Engineer: This site mixes oily side chains with charged and polar ones, across helices, loops and a short strand. How does a binder cover the oily parts without burying polar groups unpaired? The target is an HPt domain-containing protein from Planktothricoides.

Target sequence: MINPHRWAEISGGDKAFEIKLLAIYLEQTEGYLADLKKGLINYYAVLVAKLAHQIKGASANVGIEDIAEIARSLQANAKSHHIKVADGLIGELNQLNSLLQQLKNYVADLKLRNGSSAEYREHLGKISRWQTT

Starting 75-residue minibinder: MKAKVLGVRIRPIKDENGNPVDLLITIIFLAKDDDGDPSFYVKPVRIKGFKVLNEEDKKKAEKIADEIVKEIEKQ

Here is the predicted structure of the unmutated complex.
Amino acid sequence: MINPHRWAEISGGDKAFEIKLLAIYLEQTEGYLADLKKGLINYYAVLVAKLAHQIKGASANVGIEDIAEIARSLQANAKSHHIKVADGLIGELNQLNSLLQQLKNYVADLKLRNGSSAEYREHLGKISRWQTT
Amino acid sequence: MKAKVLGVRIRPIKDENGNPVDLLITIIFLAKDDDGDPSFYVKPVRIKGFKVLNEEDKKKAEKIADEIVKEIEKQ
């Protein structure tokens, strides 16, 4: 699910930061997925492909490779003229929903193991949070 | 849309003995991709040899992070 080499590069093992990063990722990606579902219902293939691309990019940047691969496939299938075969695209959408739920459960487990729920959803447009330890 | 920084993390990278050796600045931001669509980015910036040993070094590191944020938000 999460690429450990990418996470070492990003966080250096700072679990509070990892939880915060995953919370931001989940908020953005759930938003993309909701809009993707609307595009699918309305047969907007270009919009579906664009939103799948955004999910792929965000997931790859964080190192969540399973979600990135399904999003890549969804983007490719939406770009083909086969959007009329909605059952295949709905299947991939359901896979994305399932993996996002698994990731939400994983984040909940991280919070329990690390004993802190404070500041996980805080969006800091501000500079600097020093790691004191 | 212009780039929007969502979060910044500054931390020293330490060797196996706990001595600082590098600085890592990680920026989380939204920006347009090559196709003009909003996209989510996590950018680590490693400054090799920057050792944070005192409060003056922390202030320098914060200034560097501020400048990186300004460059990202210009785009």

Analyst: Every structure and effect here is computed by a model, not measured. Each mutant is compared with the reference, the best design so far. Initially that is the starting minibinder, which the model cannot place confidently on the target.

Engineer: For predicted binding, is P12I+F40Y an upgrade or a downgrade?

Analyst: A downgrade. The substitutions sit on the binder's first and third strands. Neither design docks convincingly, so contacts cannot explain the drop or assign blame.

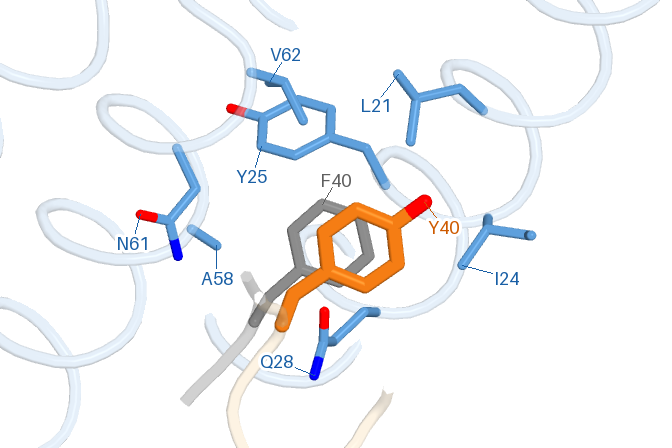
F40Y near target Leu21, Ile24, Tyr25 and Val62, with the old side chain gray, the new one orange and target residues blue. Only one of the repeated predictions is pictured each time, with dashes for its possible hydrogen bonds; the text counts only contacts that most of the models share.

Engineer: Is I10K predicted to harm or help the complex?

Analyst: Neither; it is roughly neutral. Lysine puts a charge on the first strand but finds no lasting partner on the target. The starting design stays.

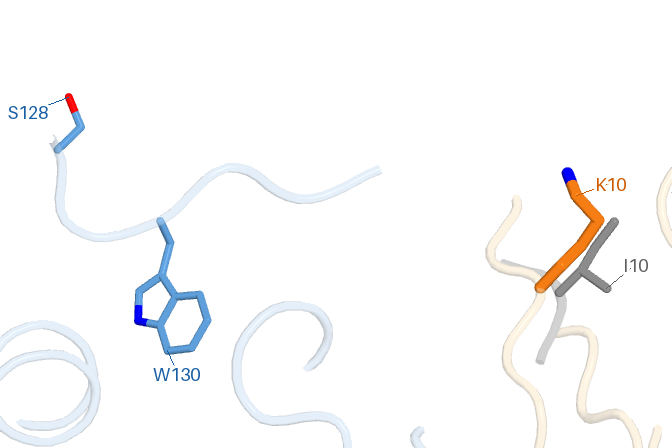
I10K with target Ser128 and Trp130.

Engineer: Give me a call on S39Q: keep, cut, or indifferent?

Analyst: Keep; predicted binding improves, and this becomes the reference. A credible pose appears, with Gln39 on the third strand lying against target Gly57 and hydrogen bonding to the backbone of Ala58. Glycine leaves room on a helix surface, and glutamine probably reaches into it where serine falls short.

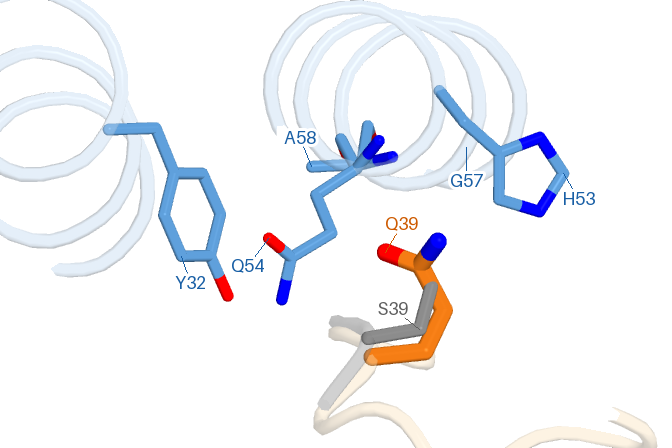
S39Q with target Gln54, Gly57 and Ala58.

Engineer: Does predicted binding rise after L30Y+A65W?

Analyst: No, it stays flat. On the second strand, Tyr30 keeps leucine's contact with target Gln28 and adds a hydrogen bond. On the binder's helix, Trp65 rests against target Arg129, which alanine only grazes. Target Trp130 gains contact with binder Leu23 but loses binder Arg9. The extra contacts bring no net benefit, so neither substitution stays.

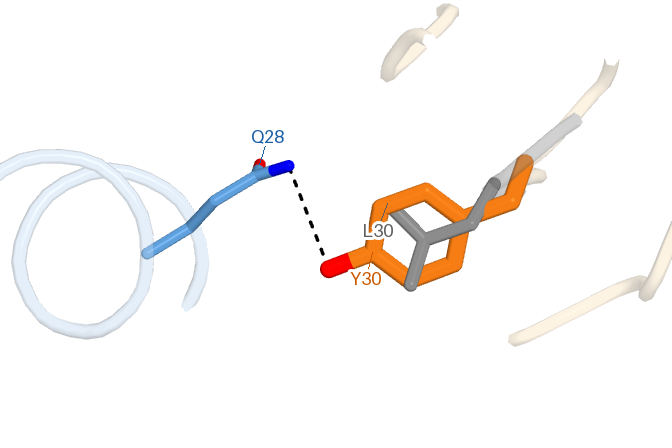
L30Y with target Gln28.

Engineer: Is L23I+V52L deleterious in the model?

Analyst: Yes, deleterious. In the reference, Val52 in a binder loop sits against target Trp130, and second-strand Leu23 brushes it. Neither replacement holds that contact. Both remain hydrophobic, so shape seems to matter, though their effects cannot be separated.

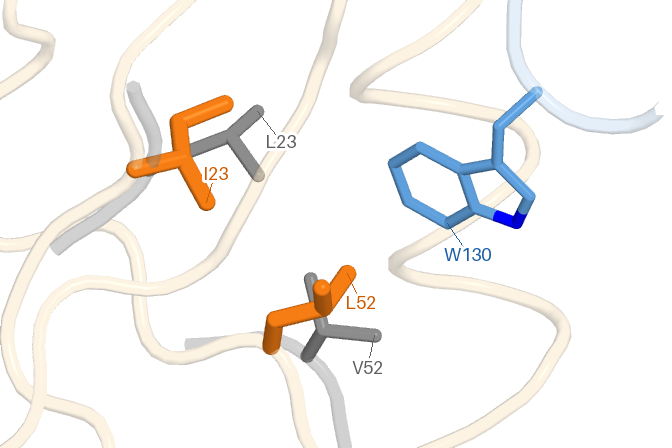
L23I+V52L with target Trp130.

Engineer: Is I28R a predicted upgrade over the reference?

Analyst: No, it's a downgrade. Ile28, on the second strand, nestles against target Phe17, Leu21 and Ile24. With arginine, the pose becomes uncertain. A long, charged side chain is probably a poor match for that oily patch.

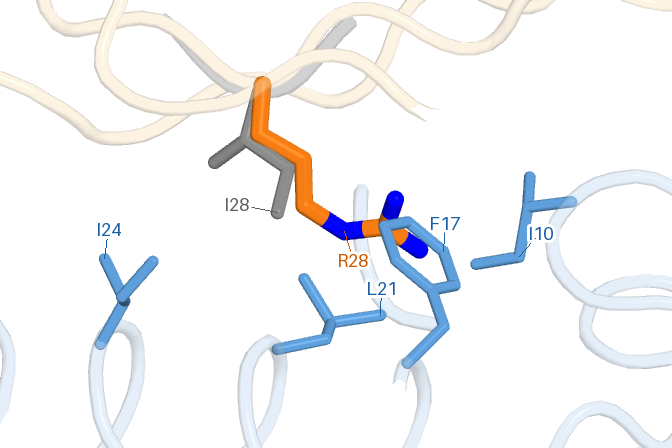
I28R laid onto the earlier design's pose, with target Ile10, Phe17, Leu21 and Ile24.

Engineer: Upgrade or downgrade for D66V?

Analyst: Neither; a sideways move in the prediction. Valine gives up the salt bridge between Asp66 on the binder's helix and target Arg129, and binder Arg9 leaves target Trp130. That bridge looks dispensable, perhaps because water competes for both charges.

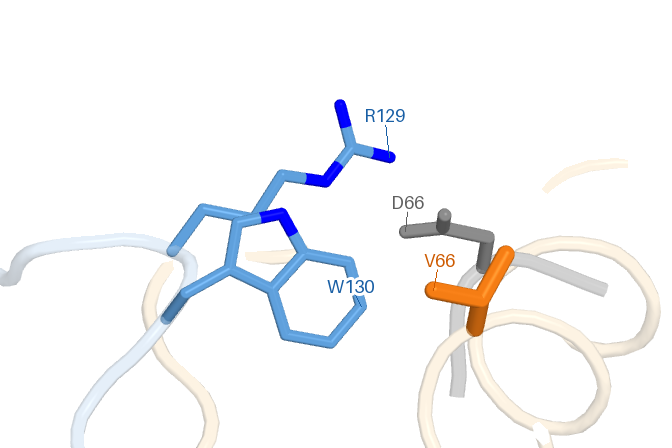
D66V with target Arg129 and Trp130.

Engineer: Is D37W harmful or helpful?

Analyst: Roughly neutral, as modelled. Third-strand Asp37 forms a salt bridge with target Lys50, whereas tryptophan leans on Lys50 and His53. Binder Gln39 gains a hydrogen bond to the His53 backbone, while the binder's Arg9 contact with Trp130 and Asp66 bridge to Arg129 disappear. Gains and losses may cancel; aspartate stays.

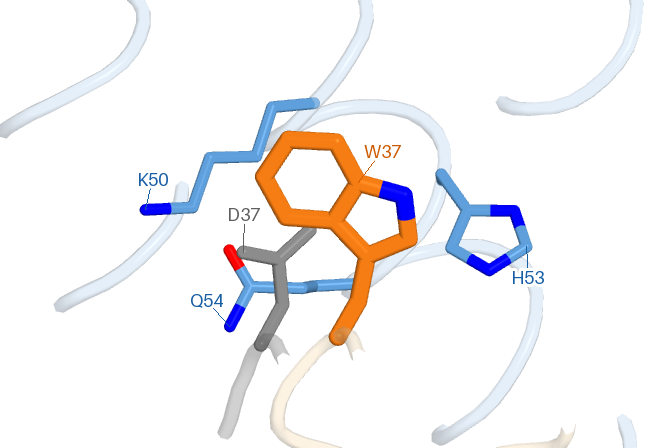
D37W with target Lys50, His53 and Gln54.

Engineer: What is your call on I28F?

Analyst: Cut; predicted binding worsens sharply. Isoleucine's fit against target Phe17, Leu21 and Ile24 gives way to an unreliable pose. Phenylalanine is hydrophobic, so charge cannot be the whole story at this position. Both it and arginine are larger than isoleucine, which suggests limited room.

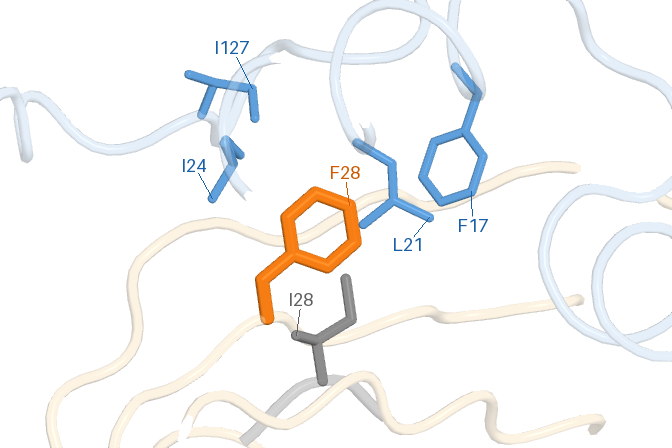
I28F with target Phe17, Leu21, Ile24 and Ile127.

Engineer: Determine whether predicted binding rises after R9D.

Analyst: No, it stays level. First-strand Arg9 pairs with target Asp14, touches Phe17 and Trp130, and hydrogen bonds to the Ser128 backbone. Aspartate retains Phe17 and bonds to Ser128, but the pose shifts. Even reversing the charge costs little, so the salt bridge seems inessential. The reference still carries only S39Q.

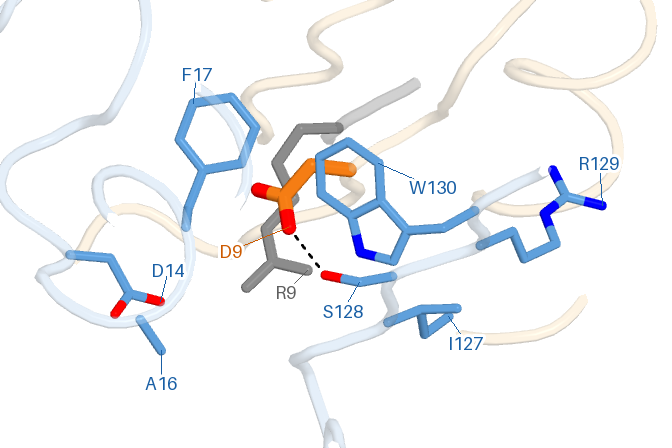
R9D with target Asp14, Phe17, Ser128 and Trp130.

Engineer: Is F40I+Y41I deleterious to binding?

Analyst: Yes, severely so in the prediction, and the binder no longer docks convincingly. On the third strand, Phe40 covers target Leu21, Ile24, Tyr25, Ala58 and Val62, and its backbone bonds to Asn61. Binder Tyr41 only skims Asn61. Losing the broad phenylalanine ring is the likelier cause, but Tyr41 could also support the binder's fold.

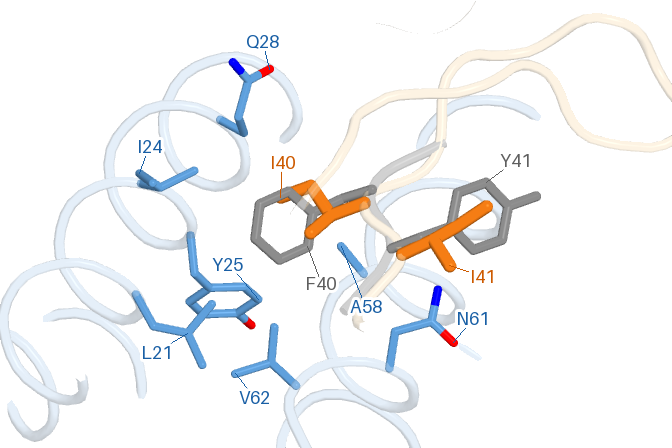
F40I+Y41I with target Leu21, Ile24, Tyr25, Ala58, Asn61 and Val62.

Engineer: Is G7Y+I10K an upgrade over the reference?

Analyst: Yes, a large predicted upgrade, and both substitutions carry forward. First-strand Gly7 hardly reaches target Lys20, whereas tyrosine spreads over Phe17, Lys20 and Ile24. Lys10 keeps isoleucine's contact with target Trp130, but not its packing on Arg129 or its backbone bonds to Arg129 and Gln131. The binder's Arg9 contact with Trp130 and Asp66 salt bridge also go. Filling empty space with a ring plausibly drives the gain, since I10K alone is neutral. That comparison uses the starting design, though, and G7Y never appears alone.

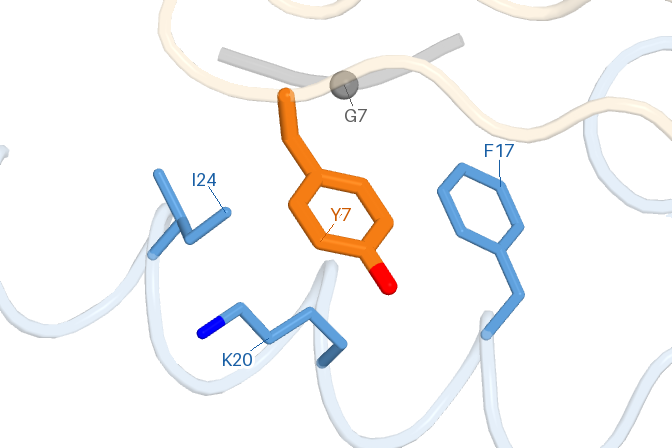
G7Y with target Phe17, Lys20 and Ile24.

Engineer: For binding, is E55S an upgrade or a downgrade?

Analyst: Neither, by prediction. This position on the binder's helix makes no persistent target contact with either side chain, so there is little to gain or lose. Glutamate stays.

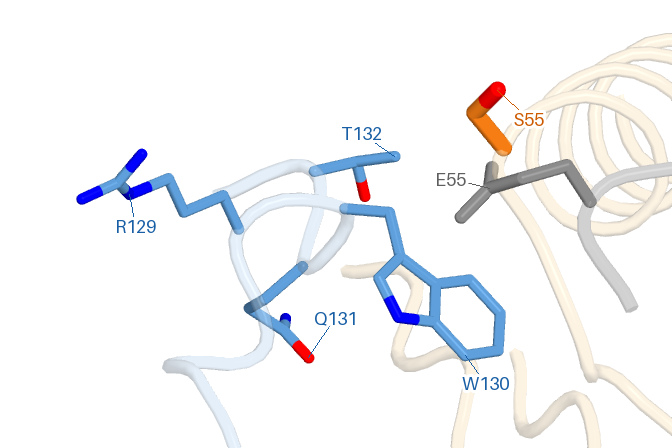
E55S with target Arg129, Trp130, Gln131 and Thr132.

Engineer: Does R9M+R11L harm or help the complex?

Analyst: It helps in the model and becomes the reference. Both first-strand arginines give up salt bridges to target Asp14, and Arg11 loses a hydrogen bond to the Gly12 backbone. Instead, Met9 contacts target Ser11, Phe17 and Gln131, while Leu11 lies against Gly12, Asp14 and Gln131. Binder Tyr7 adds contact with Arg129 and a hydrogen bond to Gln131, and binder Val8 pairs backbone to backbone with Ile127. Uncharged side chains may let this strand settle more closely, but the credit belongs to the pair.

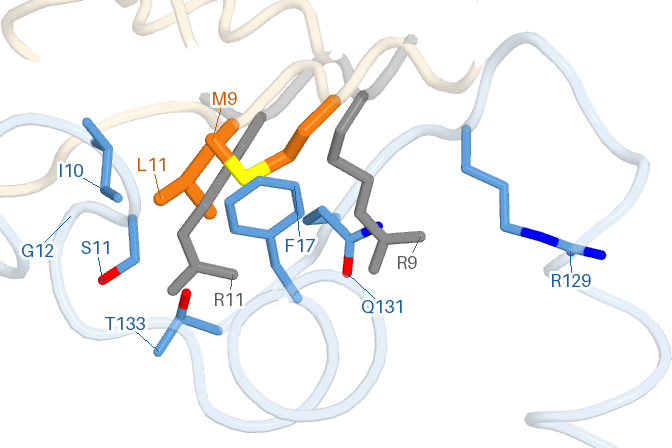
R9M+R11L with target Ser11, Gly12, Phe17 and Gln131.

Engineer: Keep, cut, or indifferent on F40Y by itself?

Analyst: Cut; predicted binding worsens. Tyrosine retains most of phenylalanine's contacts, trades target Gln28 for Leu21, and hydrogen bonds to the Leu21 backbone. Binder Val42 also reaches Leu21, but binder Tyr7 loses Ile24 and binder Leu30 loses Gln28. Accommodating the hydroxyl apparently disturbs neighboring packing, and burying it may cost more than its bond repays.

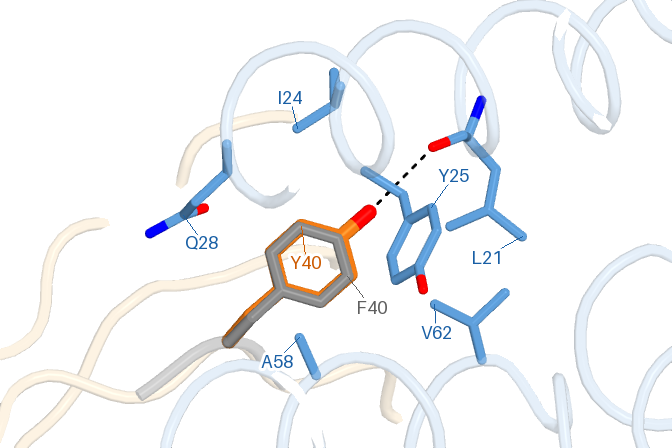
F40Y with target Leu21, Ile24, Tyr25, Gln28, Ala58 and Val62.

Engineer: Does binding rise after E62D?

Analyst: No, the prediction is flat. From the binder's helix, either acid touches target Trp130 and hydrogen bonds to it, so the shorter reach seems sufficient. Binder Tyr7 loses its bond to Gln131 without evident cost. Glutamate remains.

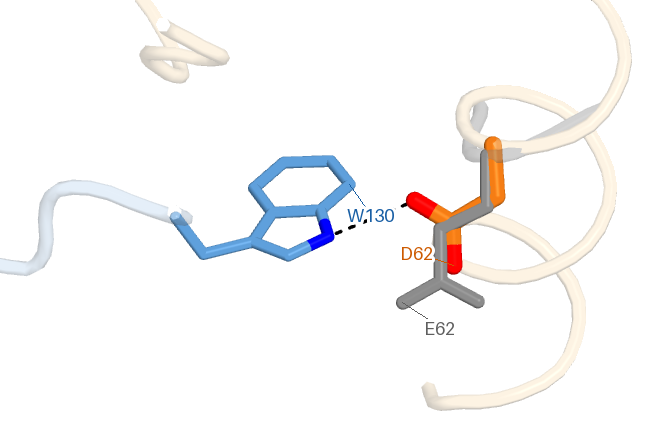
E62D with target Trp130.

Engineer: Is P38I+N54T deleterious?

Analyst: No, it is predicted to be neutral. Third-strand position 38 bonds to target Gln54 through its backbone, which isoleucine preserves. Binder loop position 54 has no stable target contact either way. The salt bridge from binder Asp37 to target Lys50 lapses, again with little consequence. Neither substitution is adopted.

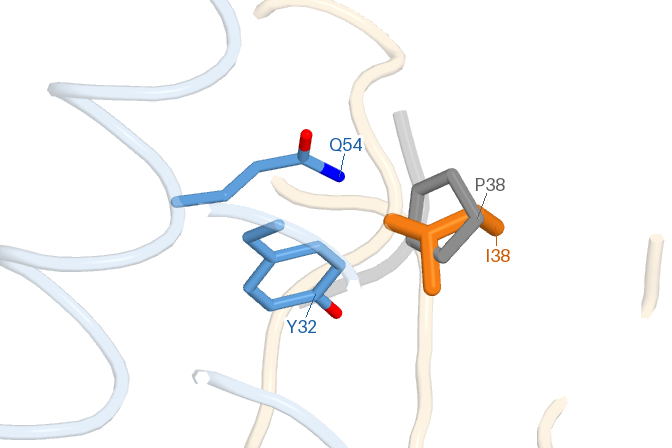
P38I with target Tyr32 and Gln54.

Engineer: Is E62D+K63E an upgrade over the reference?

Analyst: No, it's a sideways move in the model. Asp62 again maintains the packing and hydrogen bond with target Trp130. Its helix neighbor, position 63, does not engage the target with either charge, which probably explains the indifference.

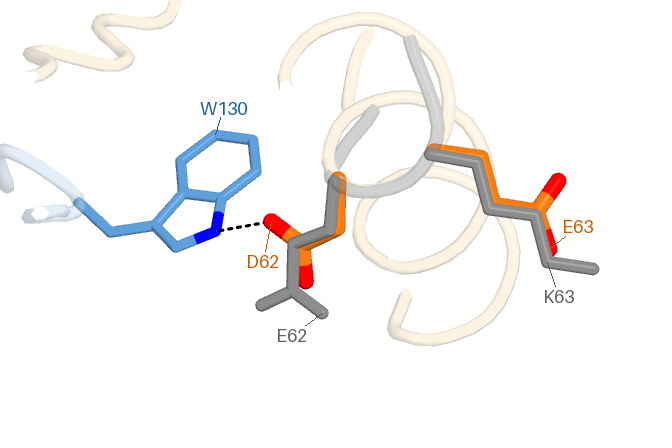
E62D+K63E with target Trp130.

Engineer: Which design is best overall?

Analyst: The one carrying G7Y+R9M+I10K+R11L+S39Q. Its modelled interface is confident, and its predicted binding is far better than the starting design's.

Final sequence: MKAKVLYVMKLPIKDENGNPVDLLITIIFLAKDDDGDPQFYVKPVRIKGFKVLNEEDKKKAEKIADEIVKEIEKQ

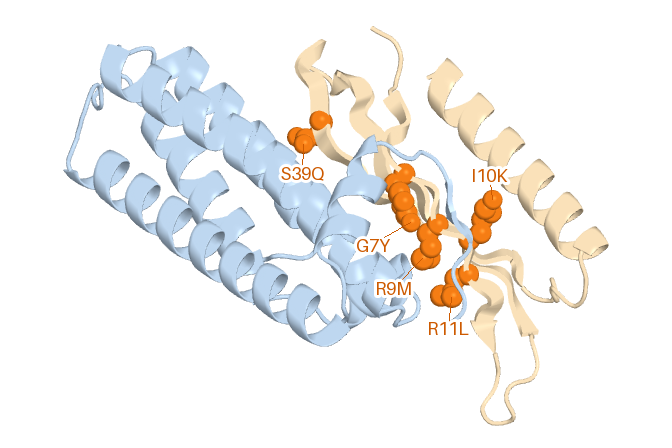
The final complex, with the target pale blue, the binder pale orange and side chains that differ from the start as orange spheres.

Engineer: What does this target want from a binder?

Analyst: The predictions favor well-fitted hydrophobic coverage of its helices: an aromatic ring at binder position 7, compact isoleucine at 28 and phenylalanine at 40. Together they cover the surface around target Phe17, Ile24 and Tyr25. Glutamine suits binder position 39, reaching the backbone beside target Gly57.

They also favor uncharged methionine and leucine together at binder positions 9 and 11. In the final model, the backbones of neighboring Val8 and Lys10 pair with the target's Ile127 to Gln131 stretch. Target Trp130 is surrounded by binder Lys10, Pro12, Leu23, Val52, Lys58, Ala61 and Glu62, with either acid acceptable at 62.

The predictions argue against bulkier residues at binder position 28, a hydroxyl on the ring at 40, and the pairs F40I+Y41I and L23I+V52L. The salt bridges examined appear expendable, and an added hydrogen bond is no guarantee of improvement, especially when it comes at the expense of packing.